Client: My target is a bacterial HigA family addiction module antidote protein, the antitoxin of a toxin-antitoxin pair. The site is a mostly helical surface with adjoining loops, and my binder is a nanobody.

The target sequence is: MRQVRSSNANRTLTRRPTTPGEILSEEFLRPLRMTQKQLADHLGCDVKVVNRIVNGRTSVTAEMALRLAASFRTTPEFWLNAQKAVDLYDARARVRRLPRPLRLAS

The starting nanobody is: QLQLVESGGGLVQAGGSLRLSCTASGRYHTMGWFRQGPGKEREFVALIFGRSGSTYYADSVKGRFTISRDNAKNTLYLQMNSLKSEDTAVYYCAAAKLAAVYMEDYDYWGKGTRVTVSS

Structure prediction before any mutation:
Amino acid sequence: MRQVRSSNANRTLTRRPTTPGEILSEEFLRPLRMTQKQLADHLGCDVKVVNRIVNGRTSVTAEMALRLAASFRTTPEFWLNAQKAVDLYDARARVRRLPRPLRLAS
Amino acid sequence: QLQLVESGGGLVQAGGSLRLSCTASGRYHTMGWFRQGPGKEREFVALIFGRSGSTYYADSVKGRFTISRDNAKNTLYLQMNSLKSEDTAVYYCAAAKLAAVYMEDYDYWGKGTRVTVSS
Repeated sequence: MRQVRSSNANRTLTRRPTTPGEILSEEFLRPLRMTQKQLADHLGCDVKVVNRIVNGRTSVTAEMALRLAASFRTTPEFWLNAQKAVDLYDARARVRRLPRPLRLAS
Repeated sequence: QLQLVESGGGLVQAGGSLRLSCTASGRYHTMGWFRQGPGKEREFVALIFGRSGSTYYADSVKGRFTISRDNAKNTLYLQMNSLKSEDTAVYYCAAAKLAAVYMEDYDYWGKGTRVTVSS
């Protein structure tokens, strides 16, 4: 994946979007000085679940999005939209040719 | 003692562009833009996080508006393209010490700058 040195204002991004795990780690946990273990305890899950999300090994599901939204005062869509963006980016890198639109009979 | 000062509002025709600026007196973790149209509640427009620079947009402006930040000048921008009459509003700059999405979690607010989009 080639890294593009451009601003968001003027160009189509070719850089992989920030994952919901990176957002969780960098924008929520680090500023709050909260560990992954502390979050896992709050969520009632194994720390490995949080770790996999942070490292991008597991997608944020709808259930987890609800839990993160409640915990950090966001919308669930905040987390799901971030996941969708990275998923589409990754899928586009794998998909070389898209099907043509179907033609419907009138 | 002003901490956030917006500028760049004005009258523009539909389809046009406008760039808003917000000068901050200090550095904040989350900065964002909100707006309030005539007879409407204040609503979220866009935010930018301090550590990653990650951005998040309301669906109504996605693809048309771009939020950015110049850390050297402590200035937040909102580039607004393909403007529509429904974008007519007072636009507010806001900042928070921590990550914030809901307007109630923003600690500091500017006085606003008016944008009018004529048809």

How do they meet?

Consultant: The complexes are computer models, and every outcome is a prediction drawn from them rather than a measurement. Numbering runs sequentially along each chain, with no antibody scheme. Binder H29, F49, R51 and S52 gather around target E27. Binder Y56, L98, A99 and V101 cover target F28, P31, L32 and F78, while binder Y102 and D105 meet the target loop from R73 to T75. Each round is compared with the template, meaning the best design so far.

Client: Will the target be bound less tightly after Y102→P?

Consultant: Yes, less tightly, by prediction. Y102 lies along target R73, T74 and T75 and hydrogen-bonds to the T74 backbone. Proline reaches only R73, and binder D105 stops packing against that arginine. Lost coverage and a constrained backbone probably both matter.

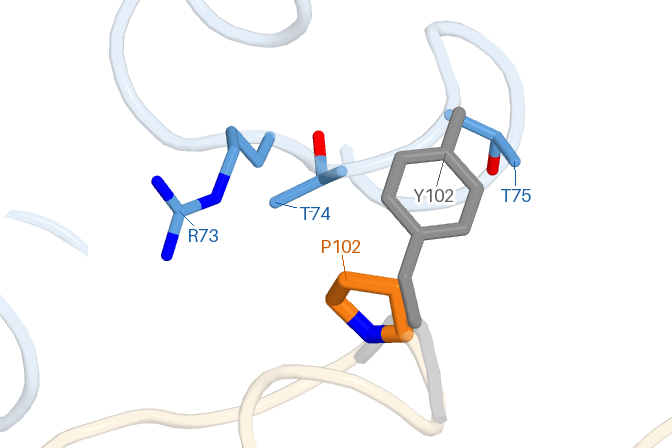
Y102→P, with the old side chain in gray, the new one in orange, and target R73, T74 and T75 in blue. In every panel, a dashed line is a polar contact in that particular model; the text counts only contacts that most of the models share.

Client: Would the Y56→I variant hurt the binder's grip?

Consultant: Yes, it would greatly weaken predicted binding. Y56 rests against target F78, whereas the isoleucine variant has no reliable pose. A branched aliphatic side chain may be a poor substitute for a flat ring here.

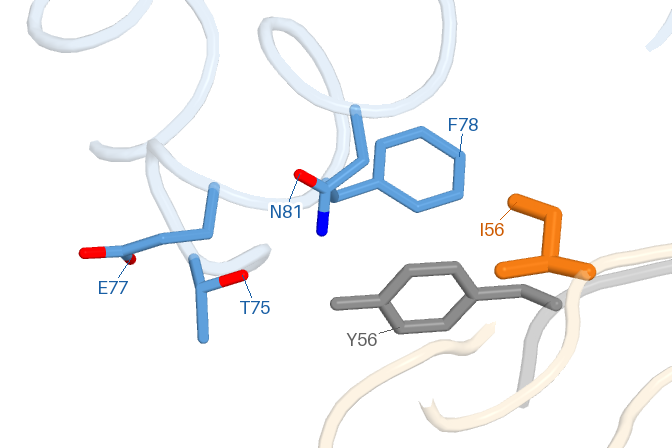
Y56→I beside target T75, E77, F78 and N81.

Client: Is this binder improved by S54→R + A99→V?

Consultant: It appears not; modelled binding worsens sharply. S54 grazes target T18 and I23, and A99 sits against target F28. With both enlarged, the binder cannot be placed confidently. Crowding is plausible, but either mutation could be responsible.

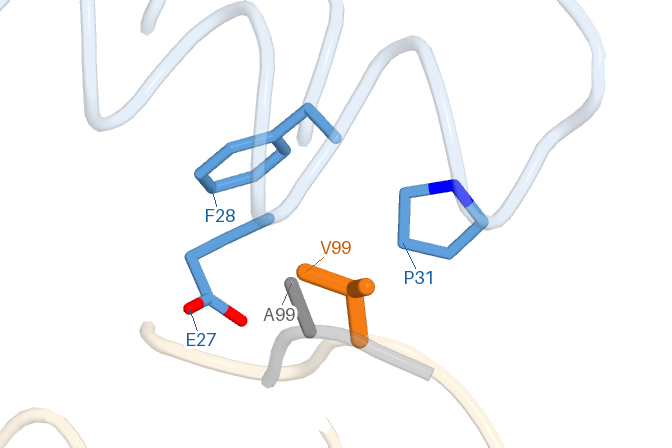
A99→V near target E27, F28 and P31.

Client: Explain briefly how H29→M + S52→Y changes binding.

Consultant: It severely erodes predicted binding. H29 and S52 both hydrogen-bond to target E27, and H29 also touches target P31. No dependable pose emerges afterward. Methionine cannot replace histidine's hydrogen bonds and tyrosine adds bulk, though their effects are not separated.

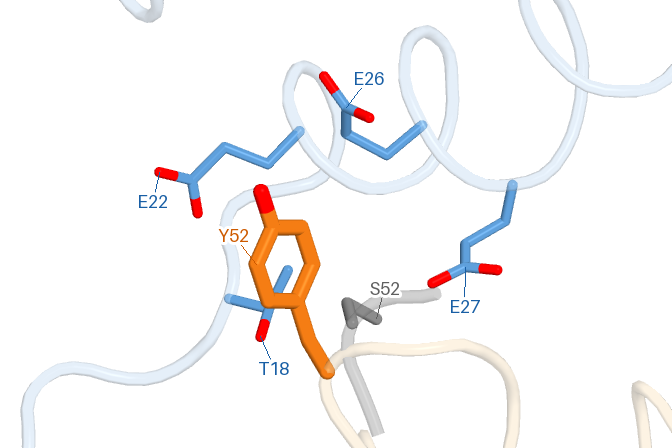
S52→Y with target T18, E22, E26 and E27.

Client: Will the target be held less tightly after A99→R?

Consultant: Yes, far less tightly in the model. Alanine's methyl group meets target F28, while arginine leaves the pose uncertain. Together with the earlier valine variant, this suggests a nonpolar spot with little spare room.

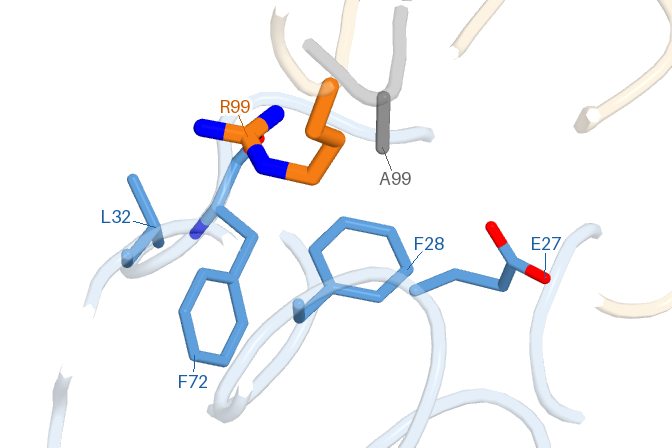
A99→R among target E27, F28, L32 and F72.

Client: Would Y56→F hurt the grip?

Consultant: Yes, the expected loss is large. Phenylalanine keeps target F78, but the pose shifts, bringing the ring against target V4, R5, S6 and I23, while binder S54 gains a hydrogen bond to target T18. Extra contacts need not mean a better fit, and the hydroxyl may help orient the binder.

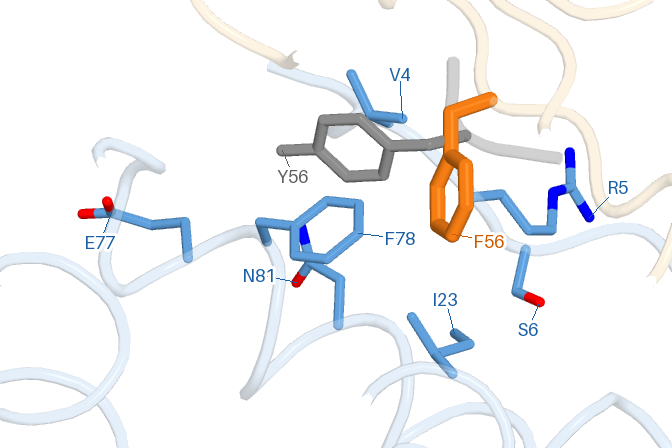
Y56→F with target V4, R5, S6, I23 and F78.

Client: Is the binder improved by S54→A?

Consultant: It appears so; predicted binding improves, and this becomes the template. Serine only brushes target T18 and I23, while alanine packs against both. Dropping the hydroxyl probably suits their nonpolar surfaces.

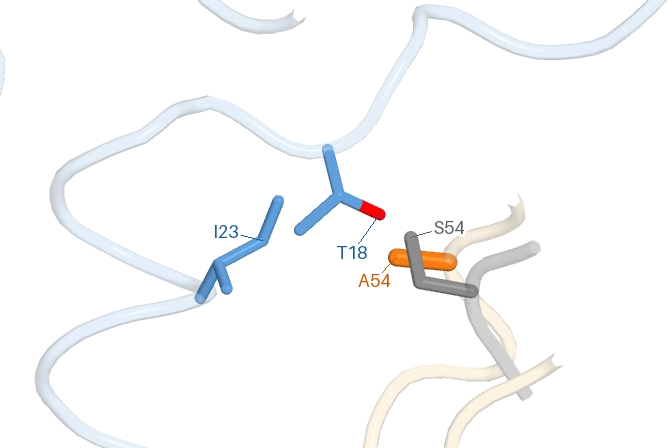
S54→A beside target T18 and I23.

Client: How does E104→D change binding?

Consultant: It leaves computed binding about as is, so the template keeps E104. Either acid makes only glancing contact with target R73, so shortening the side chain while preserving its charge seems to matter little.

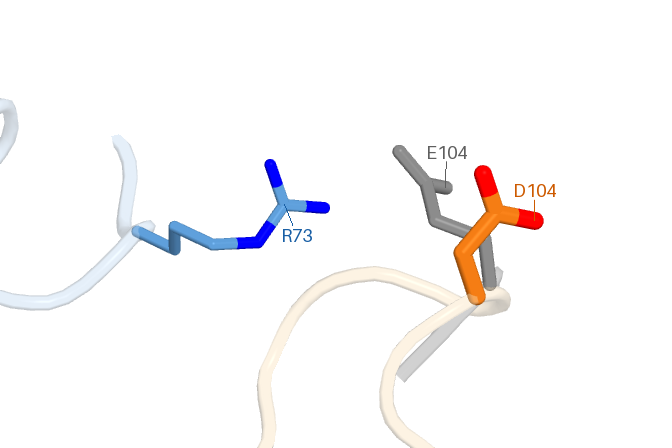
E104→D near target R73.

Client: Will binding be looser after F49→S?

Consultant: Yes, it is predicted to be much looser. F49 packs against target E27, F28 and F78, linking two helical stretches of the site. Serine yields no trustworthy pose, probably because it leaves that largely aromatic space unfilled.

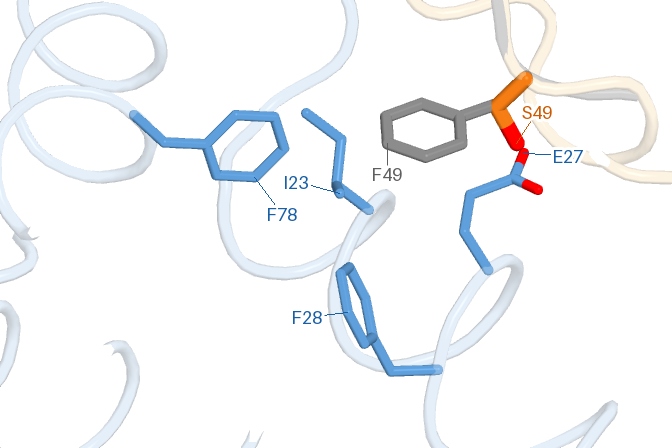
F49→S laid onto the earlier design's pose, with target I23, E27, F28 and F78.

Client: Would H29→W + F49→K hurt the binder's hold?

Consultant: Yes, it would badly weaken modelled binding. In the template, H29 hydrogen-bonds to target E27 and F49 meets target F28 and F78; the variant has no convincing placement. Burying a charge among those rings could be costly, as could tryptophan's bulk.

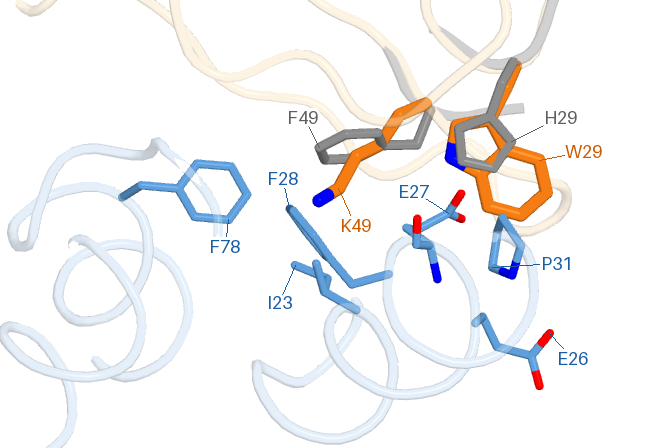
H29→W + F49→K laid onto the earlier design's pose, with target E27, F28, P31 and F78.

Client: Does G50→Y + R51→W improve the binder?

Consultant: It appears not; the prediction hardly changes, and the template stays. Position 50 skims target E27 either way. R51 has a salt bridge and hydrogen bond to target E26 and packs against target R30 and P31. Tryptophan gives these up but retains packing and a backbone hydrogen bond with E27, which binder S52 now also packs against. Relieving repulsion from R30 may offset the losses.

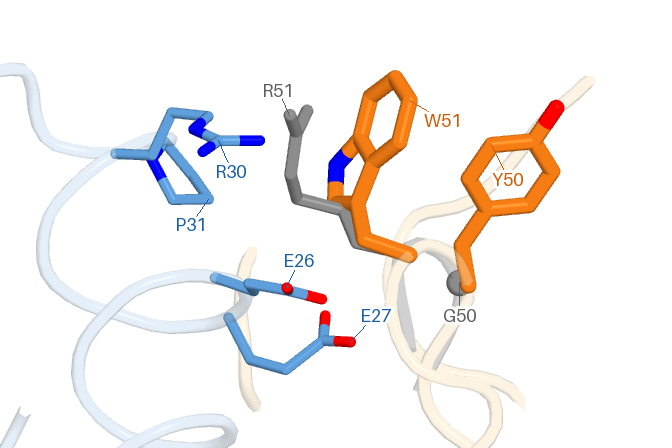
G50→Y + R51→W with target E26, E27, R30 and P31.

Client: How does Y56→F change binding now that the template carries A54?

Consultant: It erodes predicted binding. The ring keeps target F78 and adds target I23 and A82, but binder Y102 loses its hydrogen bond to the target T74 backbone. Tyrosine is preferred on both templates, which points to a role for its hydroxyl.

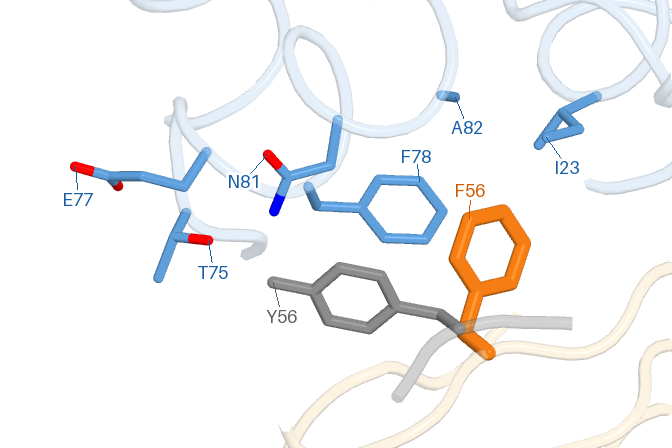
Y56→F with target I23, F78, N81 and A82.

Client: Will the target be bound less tightly after S52→K?

Consultant: No, more tightly by prediction, and K52 joins the template. Serine's side-chain hydrogen bond to target E27 goes, but the backbone one remains, and lysine packs against target E26. Binder G53 gains a backbone hydrogen bond to E27, while binder R51 stops packing there. Lysine's reach, and perhaps its charge, may suit this acidic helix.

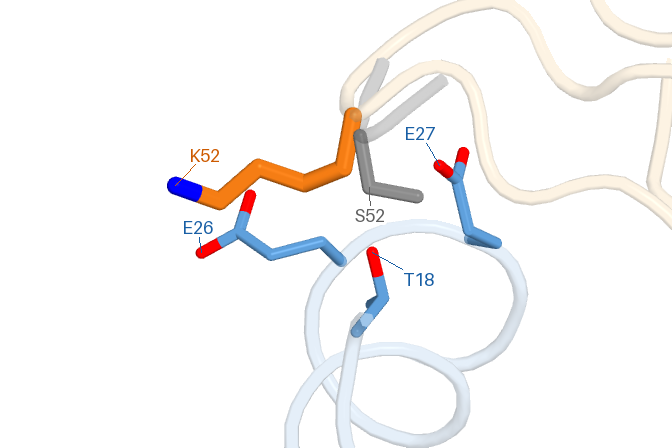
S52→K beside target T18, E26 and E27.

Client: Would H29→K + K52→R hurt the grip?

Consultant: Yes, computed binding falls steeply. The template's H29 bonds to target E27 and its K52 leans on target E26, but the variant finds no reliable pose. Positive charge alone seems insufficient near these glutamates, although neither mutation can be blamed individually.

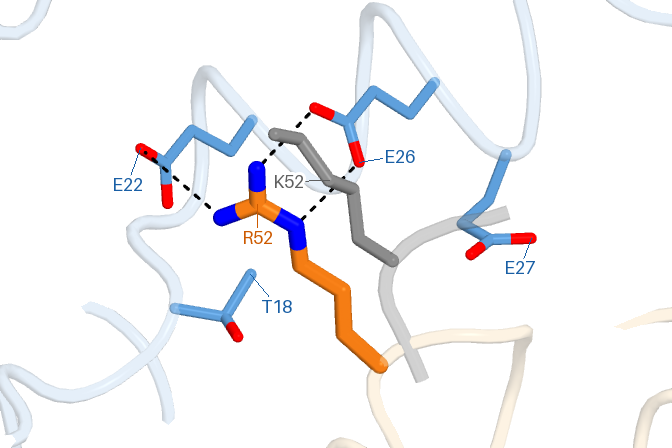
K52→R with target T18, E22, E26 and E27.

Client: Is the binder improved by A54→S + Y102→F?

Consultant: It appears not; predicted binding is about level, and neither mutation is kept. Serine packs against target I23 but no longer T18, and binder G53 loses its bond to target E27. Phenylalanine still covers target R73, T74 and T75, without tyrosine's hydrogen bond. The contacts do not explain why these losses cost so little.

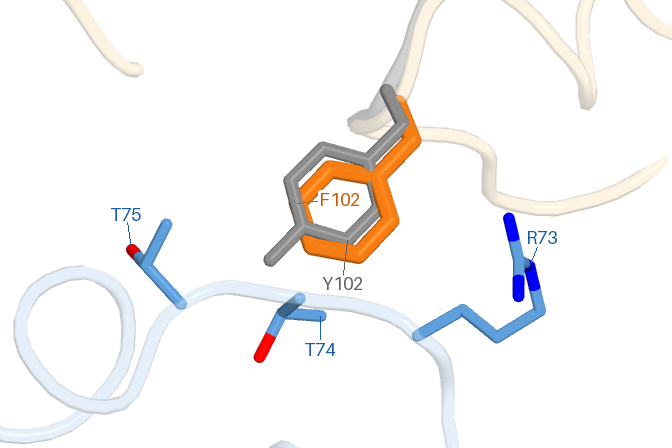
Y102→F along target R73, T74 and T75.

Client: Explain briefly what K52→I + Y102→L does to binding.

Consultant: It boosts modelled binding, and both mutations enter the template. Isoleucine keeps lysine's contact with target E26 and backbone bond to target E27, and adds packing against E22 and E27. Leucine holds target R73 and T74 but gives up T75 and the hydrogen bond to T74. Binder A54 gains a backbone hydrogen bond to E27, and binder Y56 trades a hydrogen bond with target T75 for one with N81. Packing on the glutamates' carbon stems may matter more than pairing their charges, but neither mutation is tested alone.

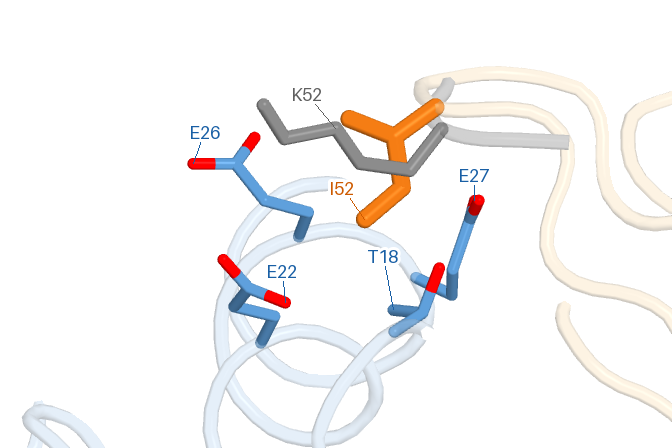
K52→I among target T18, E22, E26 and E27.

Client: Will the target be held less tightly after F49→V?

Consultant: Yes, far less tightly in the prediction. Valine scarcely reaches target E27 and loses F28 and F78. Binder R51 stops packing against target E26 and P31, and binder G53 loses its E27 bond, though binder Y56 gains packing on target N81. Being hydrophobic is apparently not enough without the ring's size and shape.

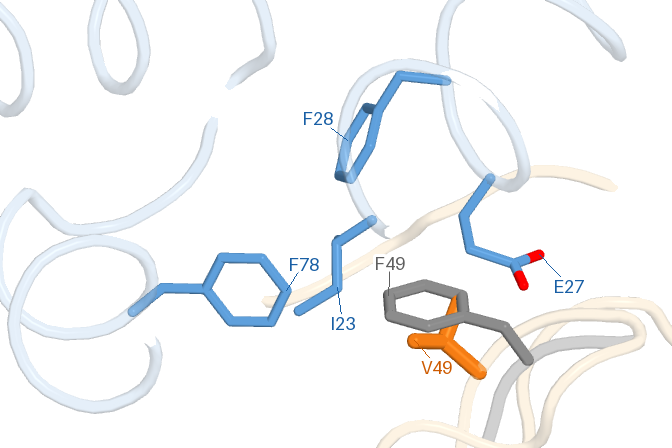
F49→V with target I23, E27, F28 and F78.

Client: Would H29→N + I52→N hurt the grip?

Consultant: Yes, it is expected to weaken binding greatly. N29 makes no lasting contact where histidine engages target E27 and P31. N52 keeps E27 but loses target E22 and E26. Binder R51 loses its salt bridge to E26 and binder G53 its bond to E27, despite some new packing by binder R51 and Y56. Polarity alone seems a poor substitute for fit, with each mutation's share unknown.

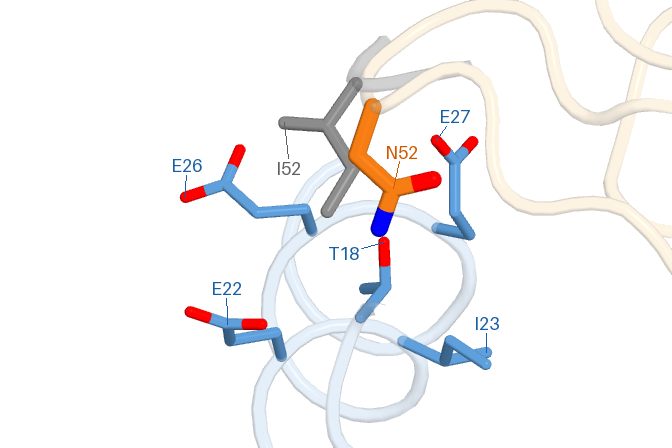
I52→N near target E22, I23, E26 and E27.

Client: Is the binder improved by F49→N + V101→L?

Consultant: It appears not; predicted binding is far worse. F49 and V101 both touch target F78, with V101 also against target T74, and the variant cannot be positioned with confidence. This fits the other losses of the F49 ring, so it says little about leucine itself.

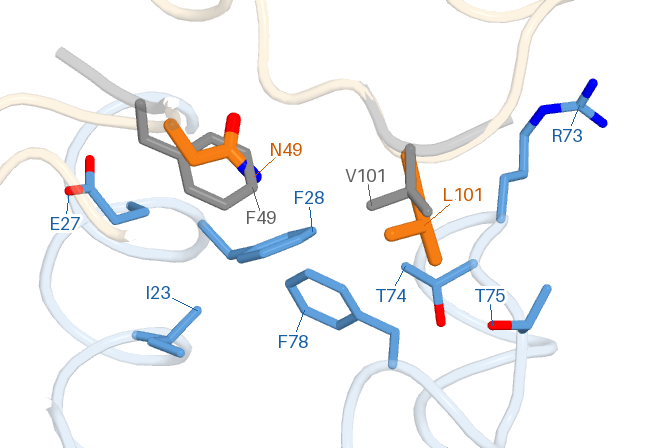
F49→N + V101→L laid onto the earlier design's pose, with target E27, F28, T74 and F78.

Client: Which design ranks highest overall?

Consultant: The one carrying S52→I + S54→A + Y102→L relative to the start. Its predicted binding is far better than the starting nanobody's, and its interface is modelled with confidence.

Its sequence is: QLQLVESGGGLVQAGGSLRLSCTASGRYHTMGWFRQGPGKEREFVALIFGRIGATYYADSVKGRFTISRDNAKNTLYLQMNSLKSEDTAVYYCAAAKLAAVLMEDYDYWGKGTRVTVSS

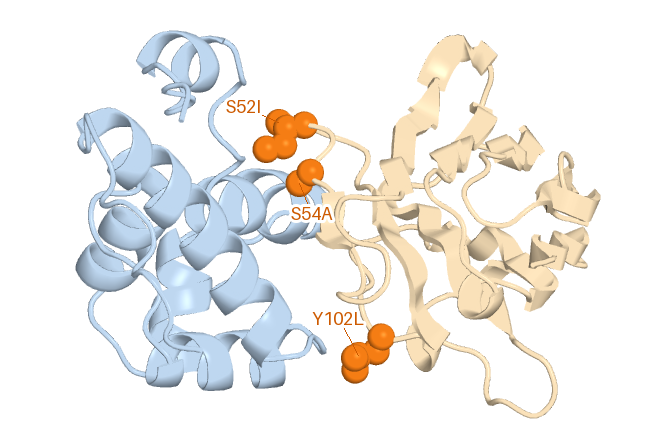
The whole final complex, with the target in pale blue, the binder in pale orange, and the side chains of S52→I + S54→A + Y102→L as orange spheres.

Client: What does this target want from a binder?

Consultant: The predictions favor surrounding target E27 with hydrogen bonds, from binder H29 and the backbone of positions 51 to 54. Isoleucine at 52 and alanine at 54 add close packing alongside. They also favor two binder rings: F49 against target F28 and F78, and Y56 against F78 with its hydroxyl available for bonding. Binder L98, a small A99 and V101 complete the nonpolar cover.

The edges look more tolerant. Binder E104 and D105 form salt bridges with target R73 in the best design. Competitive variants carry tyrosine, phenylalanine or leucine at 102, and arginine or tryptophan at 51.

The predictions argue against shrinking F49 or making it polar, replacing Y56 even with phenylalanine, putting a large charged residue at 99, or placing proline at 102. Keeping H29 is also prudent: every variant without it fares far worse, although each carries a second mutation.